Designing a minibinder against a histidine phosphatase

This site posed a mixed chemical problem. Arginines and histidines, which seek polar partners, lay alongside proline, leucine and tyrosine surfaces that offer nonpolar packing, and an 80-residue minibinder had to accommodate both. The target was a branch 1 histidine phosphatase superfamily protein from Chitinophagaceae. All structures and binding effects described here were computed, not measured.

Target sequence: MVRTVLALAVLFASCKTTSFYVVRHAEKEAAPANDMMTTDVPLSAAGQERAVALRDQLKDKGIGTIYSTPTNRTTGTVRPLSAATGVAIQLYNPQDPIFIKNLVRHKGAPVLVVGHSNTVDDMVNTLTGKSLLQDLPDNQYGDLFLVKVRGKKTELVKERYGR

Starting binder: GRYEEALEAIARIIEEEEAEDGSSREAYVRIMNKVLAAVPFTEDTREEILKEGRASSDPRARRAVRIYQEAENHFYSGLD

Predicted structure:
């Protein structure tokens, strides 16, 4: 008599969560007094410490892509993480609709995006599909916006990092 | 040089946009977007391309990188 074993395969729908970390650049140096052109100043000493804190916060998160605008203050903010992970800093323009569409559609490893106080709010709202902000970011540089996307559902987790 | 095709692409985009001193913010945004689409920059490759263009014996390449960097400076000076 043959034993028939019915294996009930319970297929867990593996809805992968995609994580987007969005930050404003860290503290910058004061512009030179004789600024004949807009000076692209580097991070201050406090900003460099914050960039190191960002590395320590994110080094174990599996960041697969780092996007930055092409300024010293933004690239400098993510450079310690880039060096620690070997992930190159890819450049973007915050008003590029092709970049924004590709970012929203991204699936896979977590993404870090560094931008500016007047662009990171728009990016978070675009990634969540919601108008979540009641206040603009203040002069605090330690905000870390984590947007989690799973299927049609989005979640914003507001964290702090560094001092 | 090593980035001749990238510099040619930048020069062509700037010529197509008829960019010059005093170009509008909208023109500068279009230039930056078209350049990033044609020449995907990393931090390192952007610096290398701009350096080669500034040092180029070709005045078309030198003009292209000057105007491109002006577009970036104009746009990002308004961001905080």
């Amino acid at each position: 008599m043959v034993r028939t074993v019915l294996a009930l395969a319970v297929l867990f729908a593996s809805c992968k969560t995609t994580s987007f970390y969005v930050v404003r650049h860290a503290e910058k140096e004061a512009a030179p007094a004789n600024d004949m052109m807009t000076t692209d100043v580097p991070l201050s000493a406090a900003g460099q410490e914050r960039a190191v804190a960002l590395r320590d916060q994110l080094k174990d998160k599996g960041i697969g892509t780092i996007y930055s605008t092409p300024t010293n203050r933004t690239t400098g903010t993510v450079r310690p993480l880039s060096a620690a992970t070997g992930v190159a800093i890819q450049l973007y323009n915050p008003q590029d609709p092709i970049f924004i569409k590709n970012l929203v559609r991204h699936k896979g490893a977590p993404v870090l995006v560094v931008g500016h106080s007047n662009t990171v709010d728009d990016m978070v709202n675009t990634l969540t599909g919601k108008s979540l902000l009641q206040d603009l970011p203040d002069n605090q540089y330690g905000d870390l916006f984590l947007v989690k996307v799973r299927g049609k559902k989005t979640e914003l987790v507001k964290e702090r990092y560094g001092r | 040089g090593r980035y001749e095709e990238a510099l040619e692409a930048i020069a062509r985009i700037i010529e197509e946009e008829e960019a010059e001193d005093g170009s509008s913010r909208e023109a500068y945004v279009r230039i930056m977007n078209k350049v990033l689409a044609a020449v995907p920059f990393t931090e390192d490759t952007r610096e290398e391309i701009l350096k080669e263009g500034r040092a180029s014996s070709d005045p078309r390449a030198r003009r292209a990188v000057r105007i491109y960097q002006e577009a970036e400076n104009h746009f990002y000076s308004g961001l905080d």

In the starting model, binder helix 2 lay against target Y92 and N93, while binder F41 and E43 made backbone hydrogen bonds with target L91 and I89. Helix 4 covered target P70 and P94, and the binder's tail reached target R24 and H116 through T119. This design was the first lead.

1. We assessed L36->A/E72->D/F75->M/Y76->R; the binder was predicted to perform like the current lead, which was kept. Binder R76 formed a salt bridge with target D40 but gave up the tyrosine's packing on T69 and P94. The small A36 no longer packed on target Y92 and N93, and the pose shifted, breaking binder F41's backbone bond to target L91. Gains and losses may have cancelled.

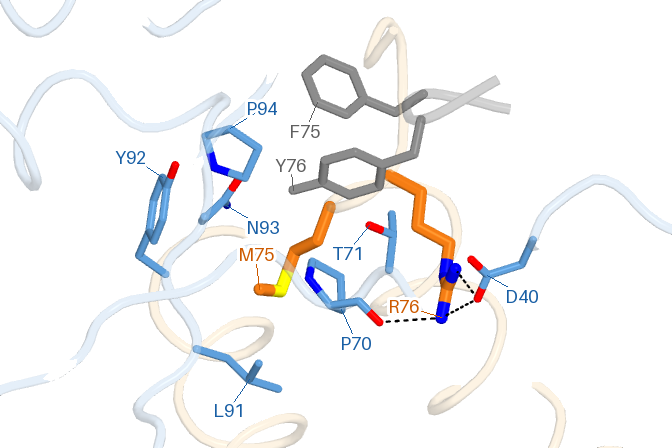
Y76->R and F75->M near target D40, P70, T71 and N93, with old side chains gray, new ones orange and target residues blue. Each close-up shows one of several predicted models, with close polar atoms joined by dashes; the description keeps to bonds found in a majority of the models.

2. Predicted binding by the M32->F/L79->Y variant trailed that of the current lead by a wide margin, and it was dropped. Binder F32 packed on target P70 and N93, and binder Y79 reached target P94 and Q95. Elsewhere, binder N33, L36 and R46 lost packing on target D96, Y92 and P70, respectively. Those losses might have mattered, but neither mutation could be blamed individually.

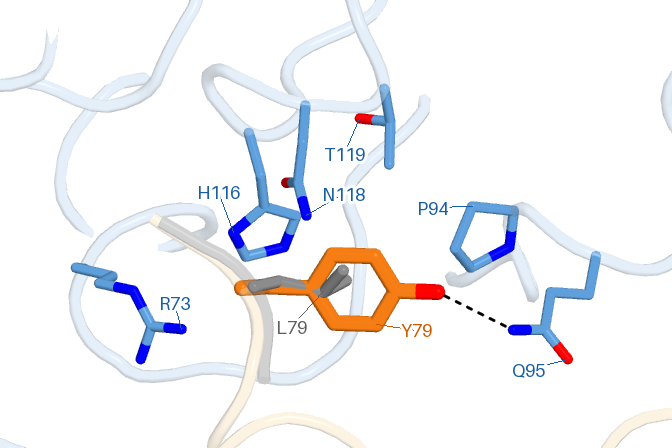
L79->Y among target R73, P94, Q95, H116 and T119.

3. Predicted affinity for L36->M/Y76->F improved, and this became the current lead. Binder M36 retained the leucine's contacts with target Y92 and N93 and extended to P70 and L91, plausibly helped by its longer, flexible chain. Binder F76 kept the tyrosine's packing on target T69, P70, T71 and P94, suggesting that the hydroxyl was dispensable. The credit belonged to the pair.

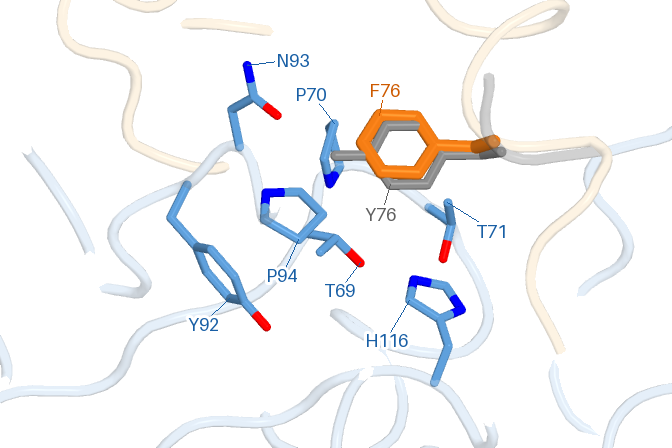
Y76->F beside target T69, P70, T71 and P94.

4. We assessed L79->Y alone; the binder was predicted to outperform the current lead and replaced it. Like the leucine, binder Y79 packed on target H116 and T119 and bonded through its backbone to R73. It added packing on target P94 and a hydrogen bond to Q95. A long ring with a polar tip apparently suited this spot, although the same mutation had been part of the setback in round 2.

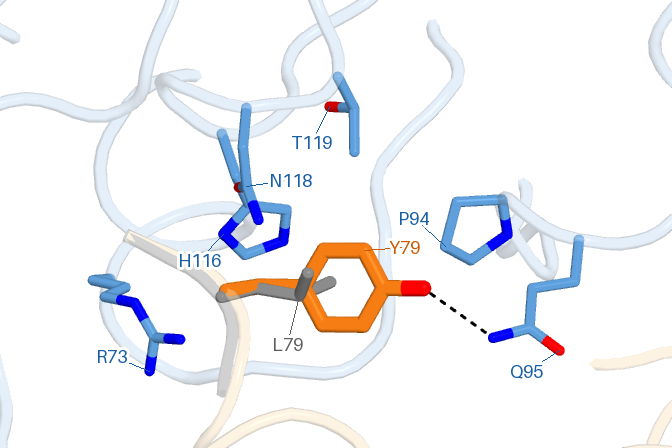
L79->Y with target P94, Q95, H116 and T119.

5. Modelled binding by the N33->Q/D80->L variant resembled that of the current lead, which stayed. Binder residue 33 switched its hydrogen bond from target N93 to Q95. Leucine at binder position 80 removed a negative charge near target D138 and still bonded to S117 and N118, but lost backbone bonds to R24 and H25. Any relief of repulsion may have been offset.

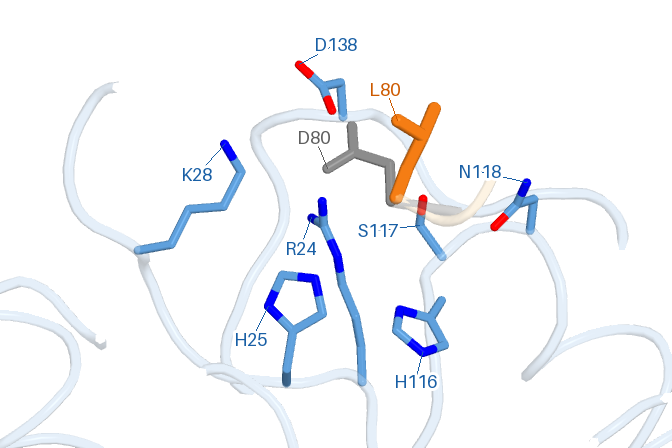
D80->L near target R24, H25, S117, N118 and D138.

6. Predicted affinity for V29->S/M32->H/T42->V/H74->L fell sharply, so the lead was unchanged. Binder H32 and L74 only grazed target N93 and T38, where their predecessors had packed, and binder M36 lost target P70. Binder positions 29 and 42 made little contact before or after. Thinner packing was a plausible cause, though these modest changes hardly explained so large a drop.

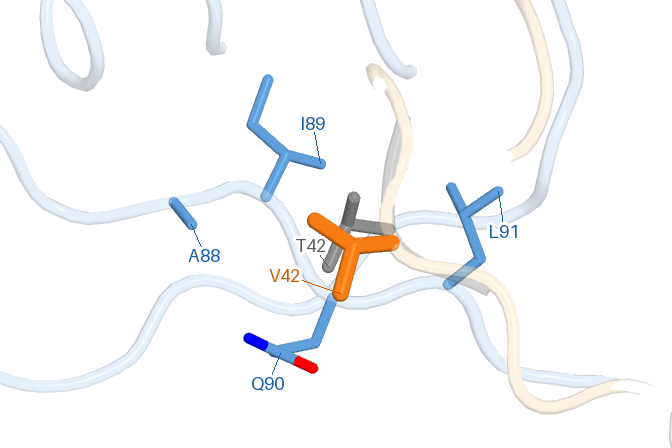
T42->V beside target A88, I89, Q90 and L91.

7. We assessed F41->W/E47->D/N73->H/Y79->N; the binder was predicted to underperform the current lead badly and was set aside. Binder W41 preserved the contacts with target L91, D47 made no lasting contact, and H73 gained a hydrogen bond to the backbone of target T38. The short N79, however, lost target P94, Q95 and T119, and the binder's tail no longer bonded to target N118. A loosened tail probably contributed.

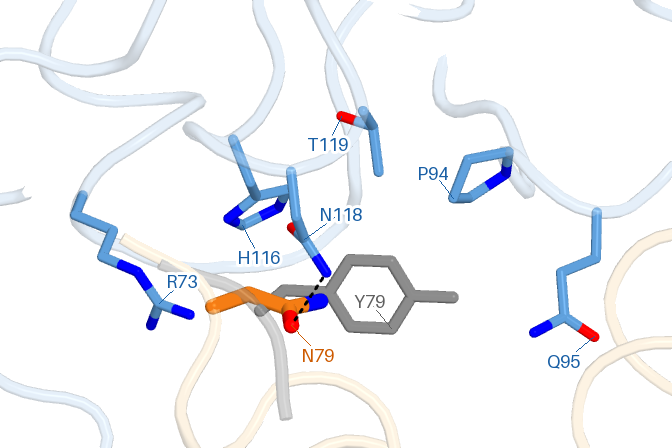
Y79->N amid target R73, P94, Q95, H116 and T119.

8. Computed binding by the M36->D/T42->I/H74->T/Y79->H variant fell far behind that of the current lead, which was retained. The model could not place this binder reliably, so its contacts could not be read. On chemical grounds, aspartate seemed a poor replacement for a methionine that had rested on target P70, L91 and Y92, since burying a charge is costly. That remained conjecture.

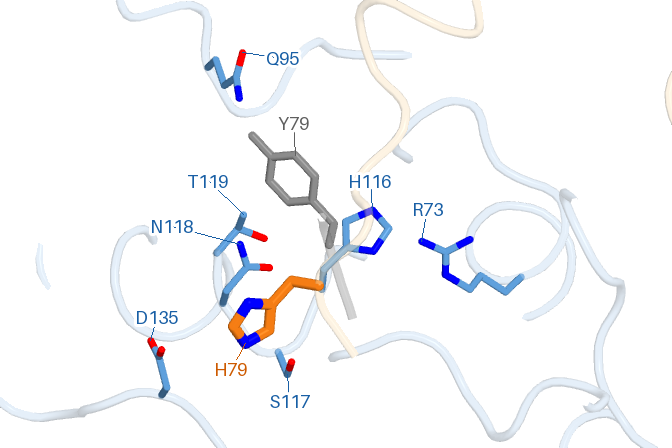
Y79->H with target R73, Q95, H116 and T119.

9. Predicted affinity for D80->Q was essentially unaltered, and the lead kept its aspartate. Binder Q80 maintained the backbone bonds to target R24, H25, S117 and N118 while removing the side-chain charge near D138. This single mutation suggested that the terminal residue worked mainly through its backbone and that the repulsion cost little.

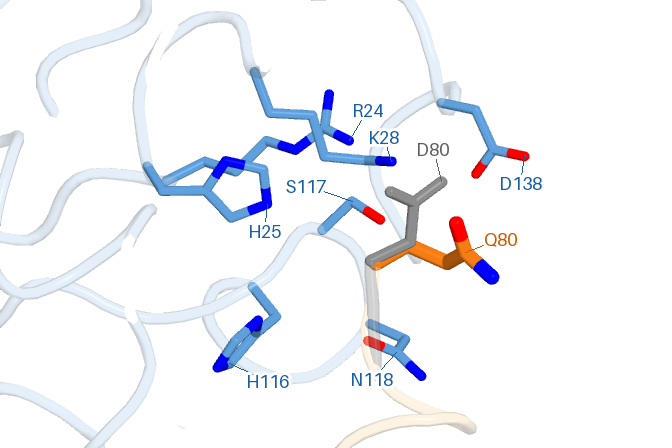
D80->Q near target R24, H25, S117, N118 and D138.

10. We assessed M36->N/E43->L/R46->L/F76->M; the binder was predicted to fall well short of the current lead and was not adopted. Binder N36 merely brushed target Y92 and N93, abandoning P70 and L91. Binder L43 could not form the glutamate's salt bridge with target R79, although binder E47 picked one up. M76 kept the ring's packing partners but lost its backbone bond to target R73. The damage was probably shared.

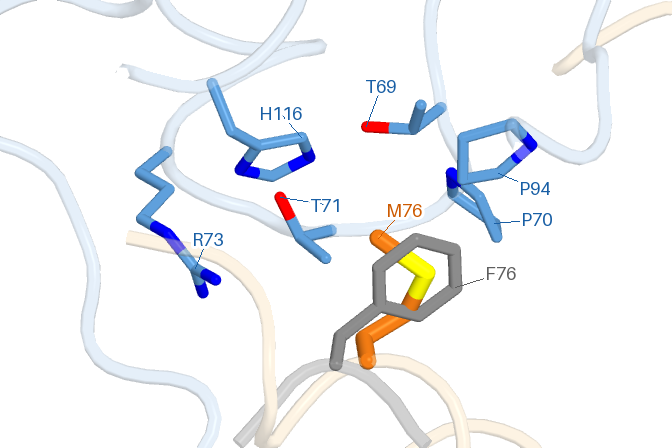
F76->M beside target T69, P70, T71, R73 and P94.

11. Predicted binding by the M32->Q/M36->W/F75->Y/D80->F variant was much weaker than that of the current lead, which stood. Binder Q32 lost its packing on target N93, while Y75 gained a hydrogen bond there and F80 kept the tail's backbone bonds. W36 touched the same target residues as methionine, yet binder F41 lost its backbone bond to target L91. The bulky indole may have disturbed that nearby pairing.

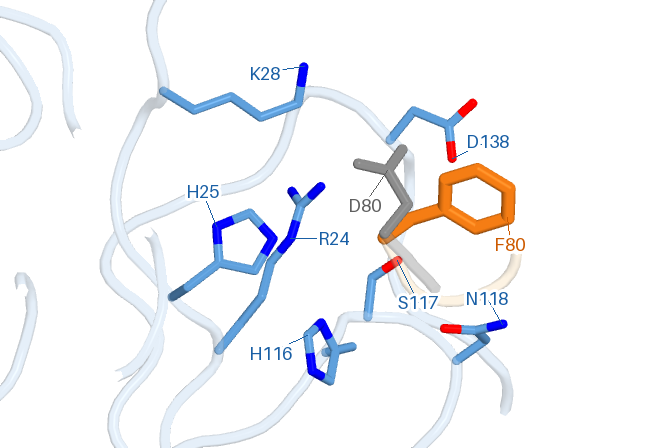
D80->F near target R24, H25, S117 and N118.

12. Predicted affinity for E43->Q/E47->N/Y79->E/D80->V declined, and the variant was discarded. The neutral binder Q43 lost the salt bridge to target R79. Binder E79 bonded to target N118 but relinquished P94, Q95 and T119, and V80 held only target R24. Weakening at both ends of the interface could account for the result.

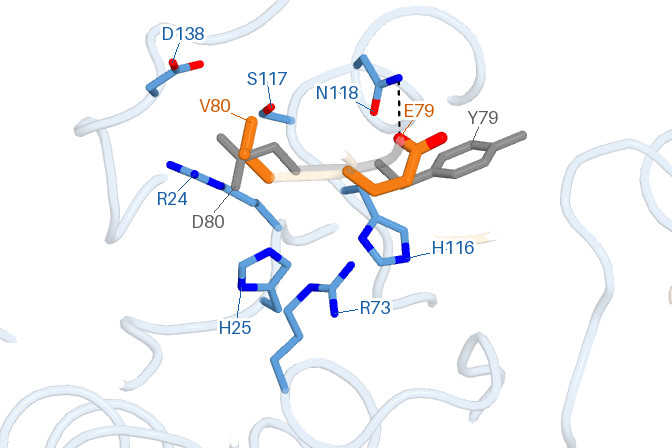
D80->V and Y79->E among target R24, R73, H116, S117 and N118.

13. We assessed E43->S/R46->F/F75->V/D80->E; the binder was predicted to do far worse than the current lead, which remained. Binder S43 lost target T75 and R79, with binder E47 again taking up the salt bridge. V75 withdrew from target P94, and E80 lost target S117. Although F46 still packed on target L91, binder M36 and F41 both let go of it, which may have been especially costly.

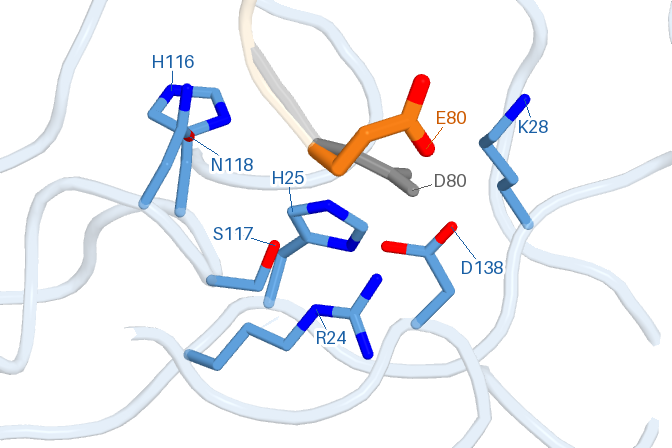
D80->E near target R24, H25, S117, N118 and D138.

14. Predicted binding by the M32->F/R46->H/R66->E/F75->V variant surpassed that of the current lead, and it took over. Binder F32 added target P70 to the methionine's contact with N93, while binder M36 ceded P70. H46 packed on target L91 as arginine had, and neither E66 nor V75 made steady contact. The contacts did not single out a cause. M32->F and F75->V had each appeared in a much poorer variant, so their effects may depend on context.

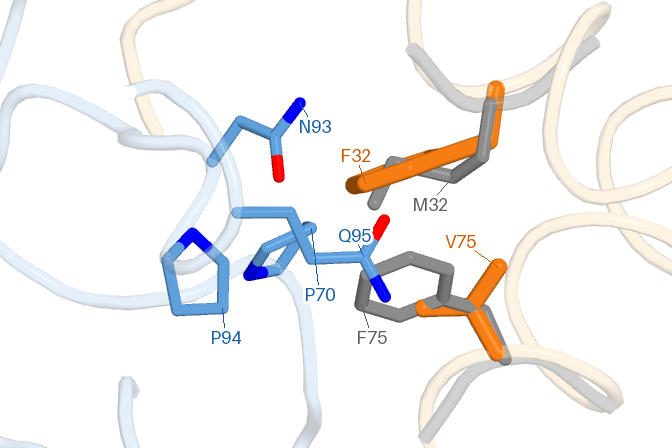
M32->F and F75->V beside target P70, N93, P94 and Q95.

15. Predicted affinity for N33->H/H46->L/S77->L/D80->L dropped steeply, leaving the lead in place. Binder H33 exchanged target N93 for Q95, and binder E72 came close to the like-charged target D40. L46 and L77 still packed on target L91 and M37, respectively, and L80 kept its backbone bonds. These small differences left the size of the loss unexplained.

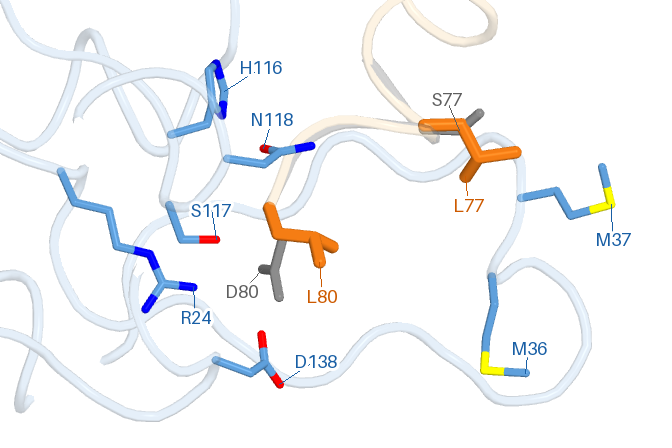
D80->L and S77->L near target R24, M37, S117 and N118.

The best design came from round 14 and carried forward the mutations of rounds 3 and 4. Its interface was modelled confidently, and it was predicted to bind far better than the starting binder.

Final binder: GRYEEALEAIARIIEEEEAEDGSSREAYVRIFNKVMAAVPFTEDTHEEILKEGRASSDPRARRAVEIYQEAENHVFSGYD

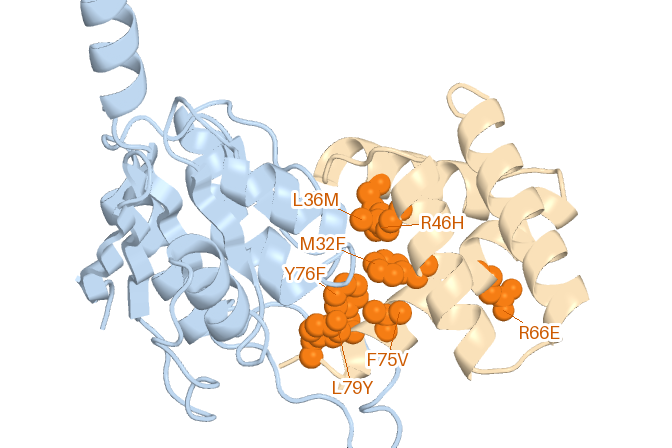
The final complex, with the target pale blue, the binder pale orange and side chains that differ from the start as orange spheres.

The predictions favored nonpolar coverage of the target's P70, L91 and P94 region, supplied by phenylalanine at binder position 76, flexible methionine at 36 and, in the final context, phenylalanine at 32. The clearest single gain was tyrosine at binder 79, which packed on target P94, H116 and T119 and hydrogen-bonded to Q95. The best designs also kept binder F41 paired with target L91, and glutamate at binder 43 facing target R79. Binder position 80 seemed to contribute mostly backbone bonds and tolerated glutamine.

The predictions argued against short polar or very bulky residues at binder 36, polar residues at 32, and replacing E43 or Y79. Those warnings came from combined mutations, so they were less certain than the preference for tyrosine over leucine at 79.